Biochemist: The most distinctive residue of this site is a glutamate on one of its helices, with hydrophobic side chains close by. The target is a hemerythrin HHE cation binding domain-containing protein from Rhodanobacteraceae, possibly just one domain of it, and the binder is a nanobody.

Target sequence: MSETIFEALRESHATQRSLVRKLQRSEPGPHRVELFTALRIELAAHEAAEERYLYVPMLMDDRGLHSSRDALADHHKMDDLIEEMQTRNHAGRSWTANLAKLSEELHDHLREEEKIFFQLAGKILTAPQKTGLAKKYRKDFAAHEKRLRAE

Starting nanobody: QVQLQESGGGTVQPGGSLKLSCSAAPERYSRLYTMGWFRQAPGQEREFVAGIGLIAGTTYYADSVKGRFTISRDNAMNAVYLQMNSVKAEDTAVYYCAATRELLETYRPEDFDYWGQGTQVTVSS

Predicted structure:
Amino acid sequence: MSETIFEALRESHATQRSLVRKLQRSEPGPHRVELFTALRIELAAHEAAEERYLYVPMLMDDRGLHSSRDALADHHKMDDLIEEMQTRNHAGRSWTANLAKLSEELHDHLREEEKIFFQLAGKILTAPQKTGLAKKYRKDFAAHEKRLRAE
Amino acid sequence: QVQLQESGGGTVQPGGSLKLSCSAAPERYSRLYTMGWFRQAPGQEREFVAGIGLIAGTTYYADSVKGRFTISRDNAMNAVYLQMNSVKAEDTAVYYCAATRELLETYRPEDFDYWGQGTQVTVSS
């Protein structure tokens, strides 16, 4: 069975939800640093590959324009939160407040994307596009993740 | 599934050094978050030796090996290593590489999903 872009993206979404949940329950220390770093890398690799192999195709169709713009804005907002949270100890009132904001933004973004954007993309993209984009997404995701883990 | 292959075991004199290697195959190494080394001497339970988080590189050691053993990783080679220095007779055991897709707070055998076949390390005069 050929994997679609939506199945590939949902796998990363599940990872993101799991990591942010564990991060919210964590205490300051090495484990929290590892969880936050894992979330940051997953989000960065996911966003780069998703923008290239889902959002760009969707921006080429008038029906996909508004949803694609909204999704890009969500990515930018989460990127800003991640950047502000890259502190030495991943702790304190400000860091914890930003984590709560990131969690809310992430869950809202993933829910809206899965309920609305994926359904729209399912109507706009052809079956060959859905499977072809999955392969490109996977390759690009893996390349970004490998690079980020090496930094 | 992930397949782990240990190498580097053998006989070493007390006070000597030995380096163990573990490679993960196939290319799904990038989906592992934690790897570690455990050991089992005859008649003993499998015990934790050293572990490493594959994302940030955080290392953990059992008290009995701190200062003598060093765990490291090479993401390009899809490998982890255990450098064993100043070895003692009590280090004699079968050493197992282990891995999981979870980031761990504690390193217990039941928390690891994938295991190698083991490699014998013998410390003798």

How do the two meet?

Structural biologist: All structures and outcomes here are computed, and none is measured. Numbering runs sequentially along each chain, without an antibody scheme. That glutamate is the target's E34, which hydrogen-bonds to the CDR2 backbone at L54, I55 and A56, and to T58. In CDR1, the binder's S30, L32 and Y33 gather around target R149, while its R31 forms a salt bridge with target E11. In CDR3, E102 pairs with target K22, L103 rests against target E34 and L35, and L104 and E105 meet target H31.

Biochemist: Each mutant is built on the best design so far, the incumbent, and compared with it. What does G53Y do in CDR2?

Structural biologist: Computed binding goes down sharply. The binder's G53 only grazes target E34, and with tyrosine there the complex has no reliable predicted arrangement. Glycine takes little space and allows unusual backbone angles, so a large ring may crowd or reshape the loop.

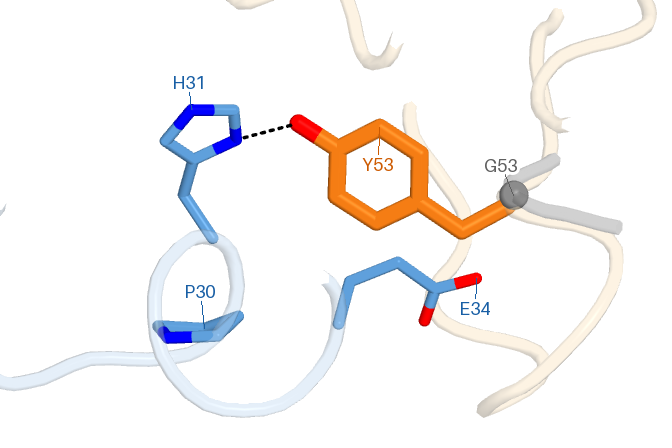
G53Y near target P30, H31 and E34, with the old side chain in gray, the new one in orange and target residues in blue. Only one of the repeated predictions is pictured each time, with dashes for its possible hydrogen bonds; some don't hold up in repeat predictions, and the text doesn't count them.

Biochemist: What about L104S, in CDR3?

Structural biologist: Computed binding holds about level, and the mutation is not kept. L104 hydrogen-bonds to target H31 through its backbone, whereas serine makes only glancing contact. Apparently neither that bond nor the leucine's bulk contributes much.

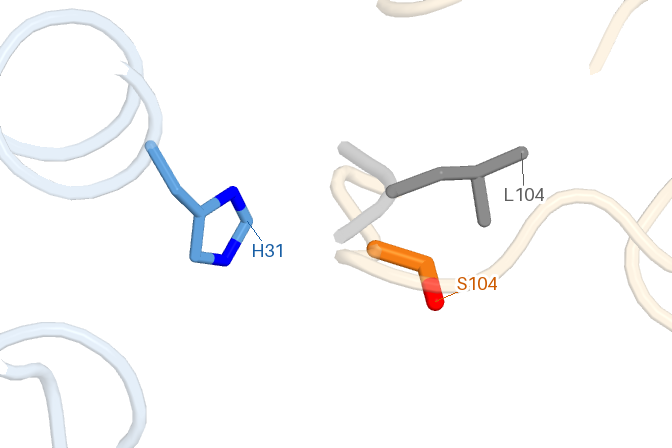
L104S beside target H31.

Biochemist: And L32W, in the binder's CDR1?

Structural biologist: There is no real change in computed binding, so the incumbent stays. Tryptophan keeps leucine's backbone hydrogen bond to target R149, an interaction that needs no particular side chain. Over in CDR2, L54 and I55 lose their hold on target E34, while G57 gains a backbone hydrogen bond to it and T58 settles against it. Those shifts may roughly cancel.

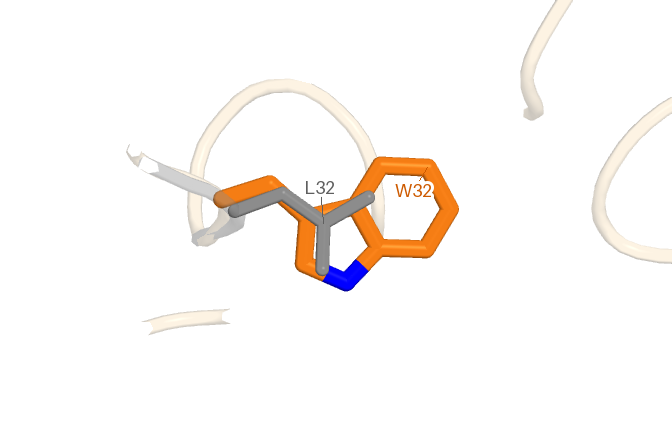
L32W, with no target residue near enough to be drawn.

Biochemist: Back in CDR3, how does L103D fare?

Structural biologist: It sends computed binding far down. The leucine lies against target E34 and L35, and the mutant cannot be placed with confidence. Aspartate probably removes useful hydrophobic surface while bringing a negative charge next to a glutamate.

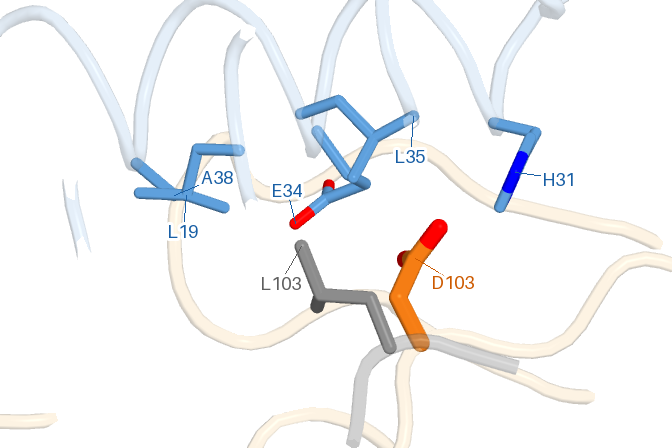
L103D among target L19, H31, E34, L35 and A38.

Biochemist: Then the opposite charge, L103R?

Structural biologist: Again computed binding goes down a long way, and no trustworthy arrangement emerges. Arginine could in principle pair with target E34, so charge repulsion cannot explain both results. The likelier common cause is losing leucine's nonpolar fit against E34 and L35.

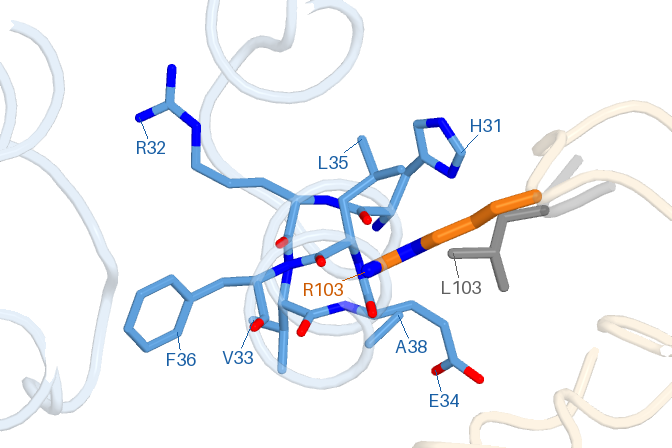
L103R laid onto the earlier design's pose, near target H31, E34, L35 and A38.

Biochemist: What happens with G53D?

Structural biologist: Computed binding goes down. The glycine's light touch on target E34 gives way to an uncertain placement of the binder. An acid beside E34 may be unfavorable, but tyrosine also costs predicted binding, which suggests a problem with adding a side chain at all.

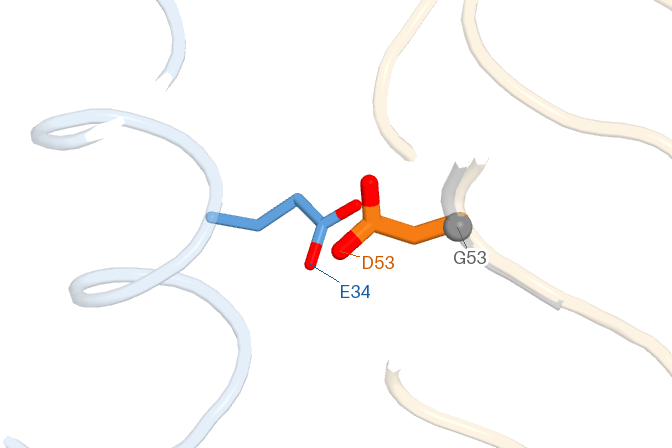
G53D laid onto the earlier design's pose, beside target E34.

Biochemist: How about L32M in CDR1 together with G57L in CDR2?

Structural biologist: The pair brings computed binding down steeply. Beforehand, the binder's L32 bonds through its backbone to target R149 and G57 skims target E34; afterwards, the model gives no dependable complex. Since position 32 tolerates tryptophan, I suspect the loss of the glycine, but neither mutation is tested alone.

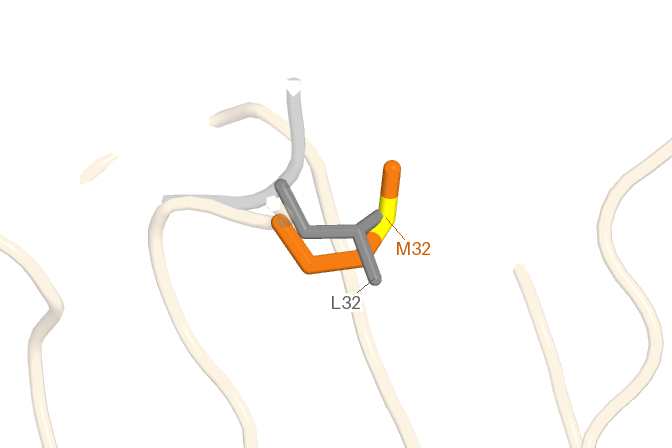
L32M laid onto the earlier design's pose, with no target residue within drawing range.

Biochemist: What does A56L do in CDR2?

Structural biologist: Computed binding goes up by a large margin, and this mutant becomes the incumbent. Alanine contacts only target E34. Leucine keeps that contact, backbone hydrogen bond included, and also reaches target V33 and T37. It plausibly covers nonpolar helix surface that a methyl group leaves exposed.

Elsewhere, L54 loses its backbone bond to E34. The binder's R31 gains a hydrogen bond to target T15, a salt bridge with E42 and contact with F141, so some of the benefit may arise away from the mutation.

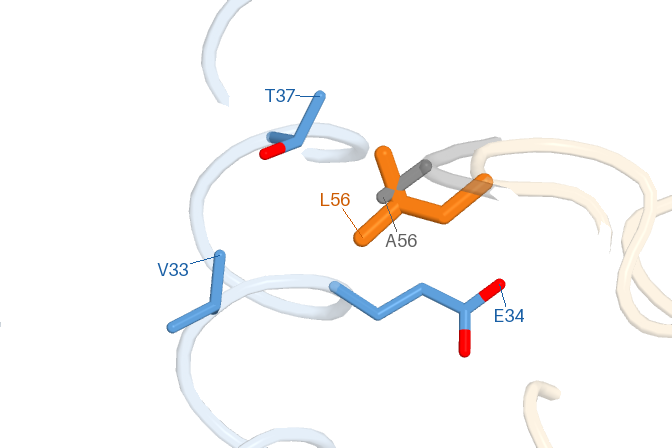
A56L beside target V33, E34 and T37.

Biochemist: With L56 in place, what about T58V in the same loop?

Structural biologist: Up goes computed binding, and V58 joins L56 in the new incumbent. In the A56L design, T58 merely brushes target E34, whereas valine sits against both target P30 and E34. Swapping a hydroxyl for a methyl keeps the branched shape and probably suits the nonpolar proline ring better. G57 also gains a backbone hydrogen bond to E34. The binder's R31 gives up its new contacts with T15, E42 and F141, so an improvement evidently need not retain them.

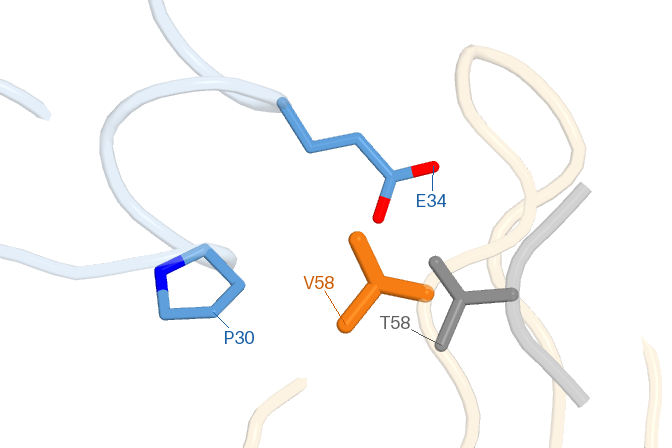
T58V beside target P30 and E34.

Biochemist: What comes of L54Y in CDR2 combined with L103W in CDR3?

Structural biologist: A large drop in computed binding. In the incumbent, L54 is only just in contact with target E34 and R149, while L103 lies against E34 and L35 and now has a backbone hydrogen bond to target K22. The mutant's position on the target is unresolved. Tryptophan may be too bulky for the leucine's place, though the tyrosine could be responsible as well.

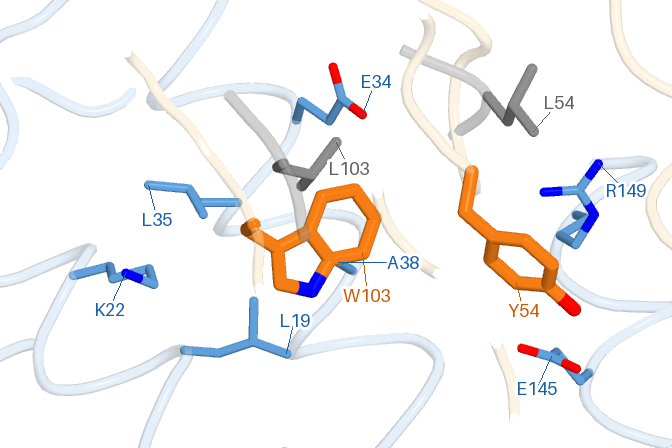
L103W and L54Y with target L19, K22, E34, L35, A38, E145 and R149.

Biochemist: And G53D on this incumbent?

Structural biologist: Computed binding goes down, this time heavily. G53 still sits at the fringe of target E34, and aspartate again leaves the docking uncertain. The changes at 56 and 58 do not appear to make room for it.

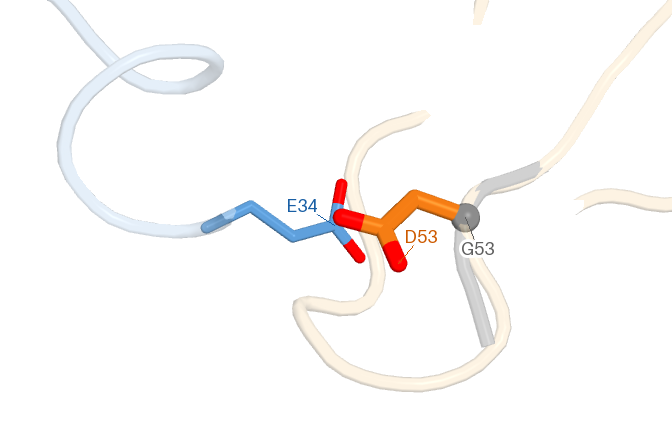
G53D laid onto the pose of the design carrying L56 and V58, near target E34.

Biochemist: What about G53R with L54Y, both in CDR2?

Structural biologist: Together they take computed binding far down. Locally the contacts look attractive: where the old residues hardly reach the target, R53 presses against E34 and forms a salt bridge, and Y54 lies against R149 and hydrogen-bonds to it. The binder's R31 also regains target E42 and F141.

However, the binder's S30 and L32 lose their backbone bonds to R149, and Y33 loses its contact with it. The larger CDR2 residues may disrupt CDR1's grip on that arginine, although their separate effects are unknown. A new salt bridge has to be weighed against whatever is lost elsewhere.

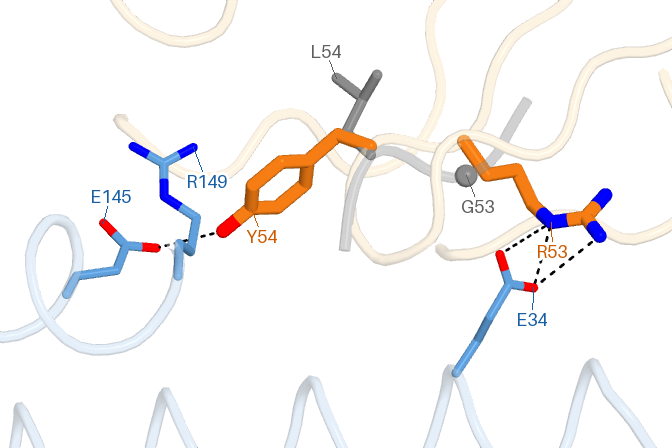
L54Y and G53R with target E34, E145 and R149.

Biochemist: How does L103G fare in CDR3?

Structural biologist: The fall in computed binding is large. Leucine's contacts with target E34 and L35 and its backbone bond to K22 give way to a complex too uncertain to interpret. Glycine adds neither charge nor bulk, which supports the inference that the leucine itself matters, for packing or for holding the loop's shape.

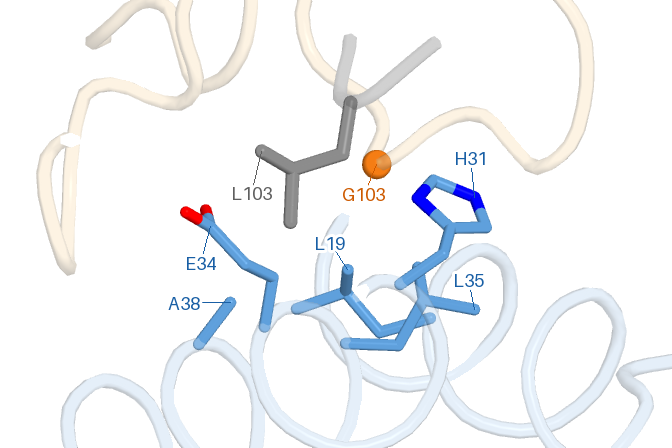
L103G among target L19, H31, E34, L35 and A38.

Biochemist: What do S30I in CDR1 and F112L in CDR3 do together?

Structural biologist: Computed binding goes up, and both pass into the incumbent. The binder's S30 has a backbone hydrogen bond to target R149, but I30 makes no lasting target contact, and neither residue at 112 does. Meanwhile, the binder's Y29 comes to rest on target R138, and its R31 trades the salt bridge with E11 for one with E42, adding contact with F141. CDR1 may be settling differently, but the mutated residues' own contacts do not explain the gain, and neither can take the credit alone.

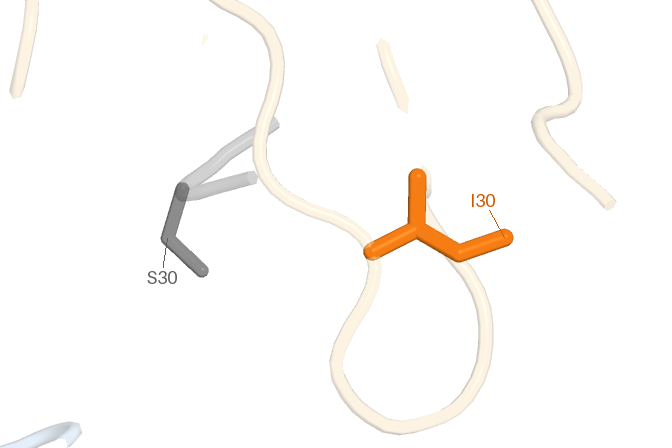
S30I with the old binder laid onto the new pose, and no target residue close enough to show.

Biochemist: And I55K with Y60Q, in CDR2?

Structural biologist: Computed binding goes down markedly. I55 bonds through its backbone to target E34 and nestles against E34, T37, A38 and R149, while Y60 only skirts target H31. The mutant has no credible predicted placement. Lysine would put a charge on a partly nonpolar patch near an arginine, making it the likelier cause, but Y60Q cannot be excluded.

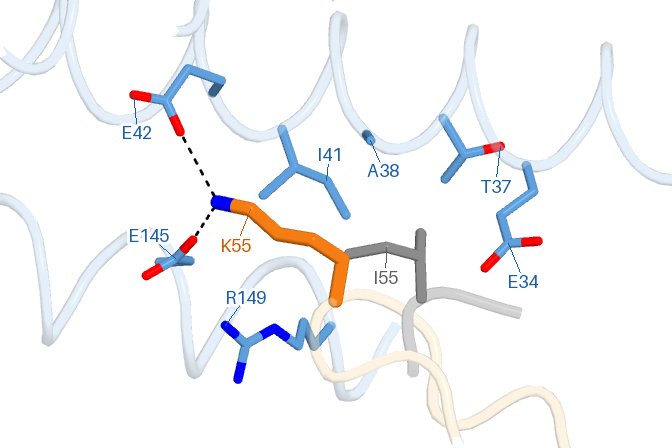
I55K near target E34, T37, A38, I41 and R149.

Biochemist: Which design is best overall?

Structural biologist: The one carrying S30I, A56L, T58V and F112L. Its computed binding is far above the start's, and its interface is predicted with confidence.

Final nanobody: QVQLQESGGGTVQPGGSLKLSCSAAPERYIRLYTMGWFRQAPGQEREFVAGIGLILGVTYYADSVKGRFTISRDNAMNAVYLQMNSVKAEDTAVYYCAATRELLETYRPEDLDYWGQGTQVTVSS

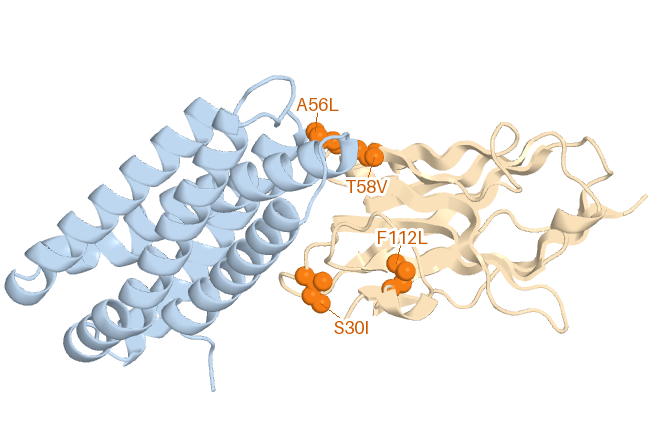
The whole final complex, with the target in pale blue, the binder in pale orange and side chains that differ from the start as orange spheres.

Biochemist: So what does this target want from a binder?

Structural biologist: The predictions favor meeting target E34 with backbone hydrogen bonds from binder positions 55 to 57 and surrounding it with aliphatic side chains. I55 covers target T37 and A38, L56 reaches V33 and T37, V58 meets P30, and L103 lies against L35. The clearest support is for leucine at 56, valine at 58 and keeping leucine at 103.

CDR1 holds target R149 through the L32 backbone and the Y33 ring, which also contacts T15, L19 and A38. The binder's R31 pairs with target E42 and E145, though it sits near the like charge of R149. Binder Y29 meets target R138, and binder E102 engages S18 and K22. These aromatic and charged residues look well matched but are untested by mutation, while positions 32 and 104 show some tolerance.

The predictions argue against replacing G53, putting a charge or glycine at 103, or adding CDR2 bulk at the expense of CDR1's hold on R149. More tentatively, since the evidence comes from paired mutations, they favor keeping G57 and avoiding tyrosine at 54, lysine at 55 and tryptophan at 103.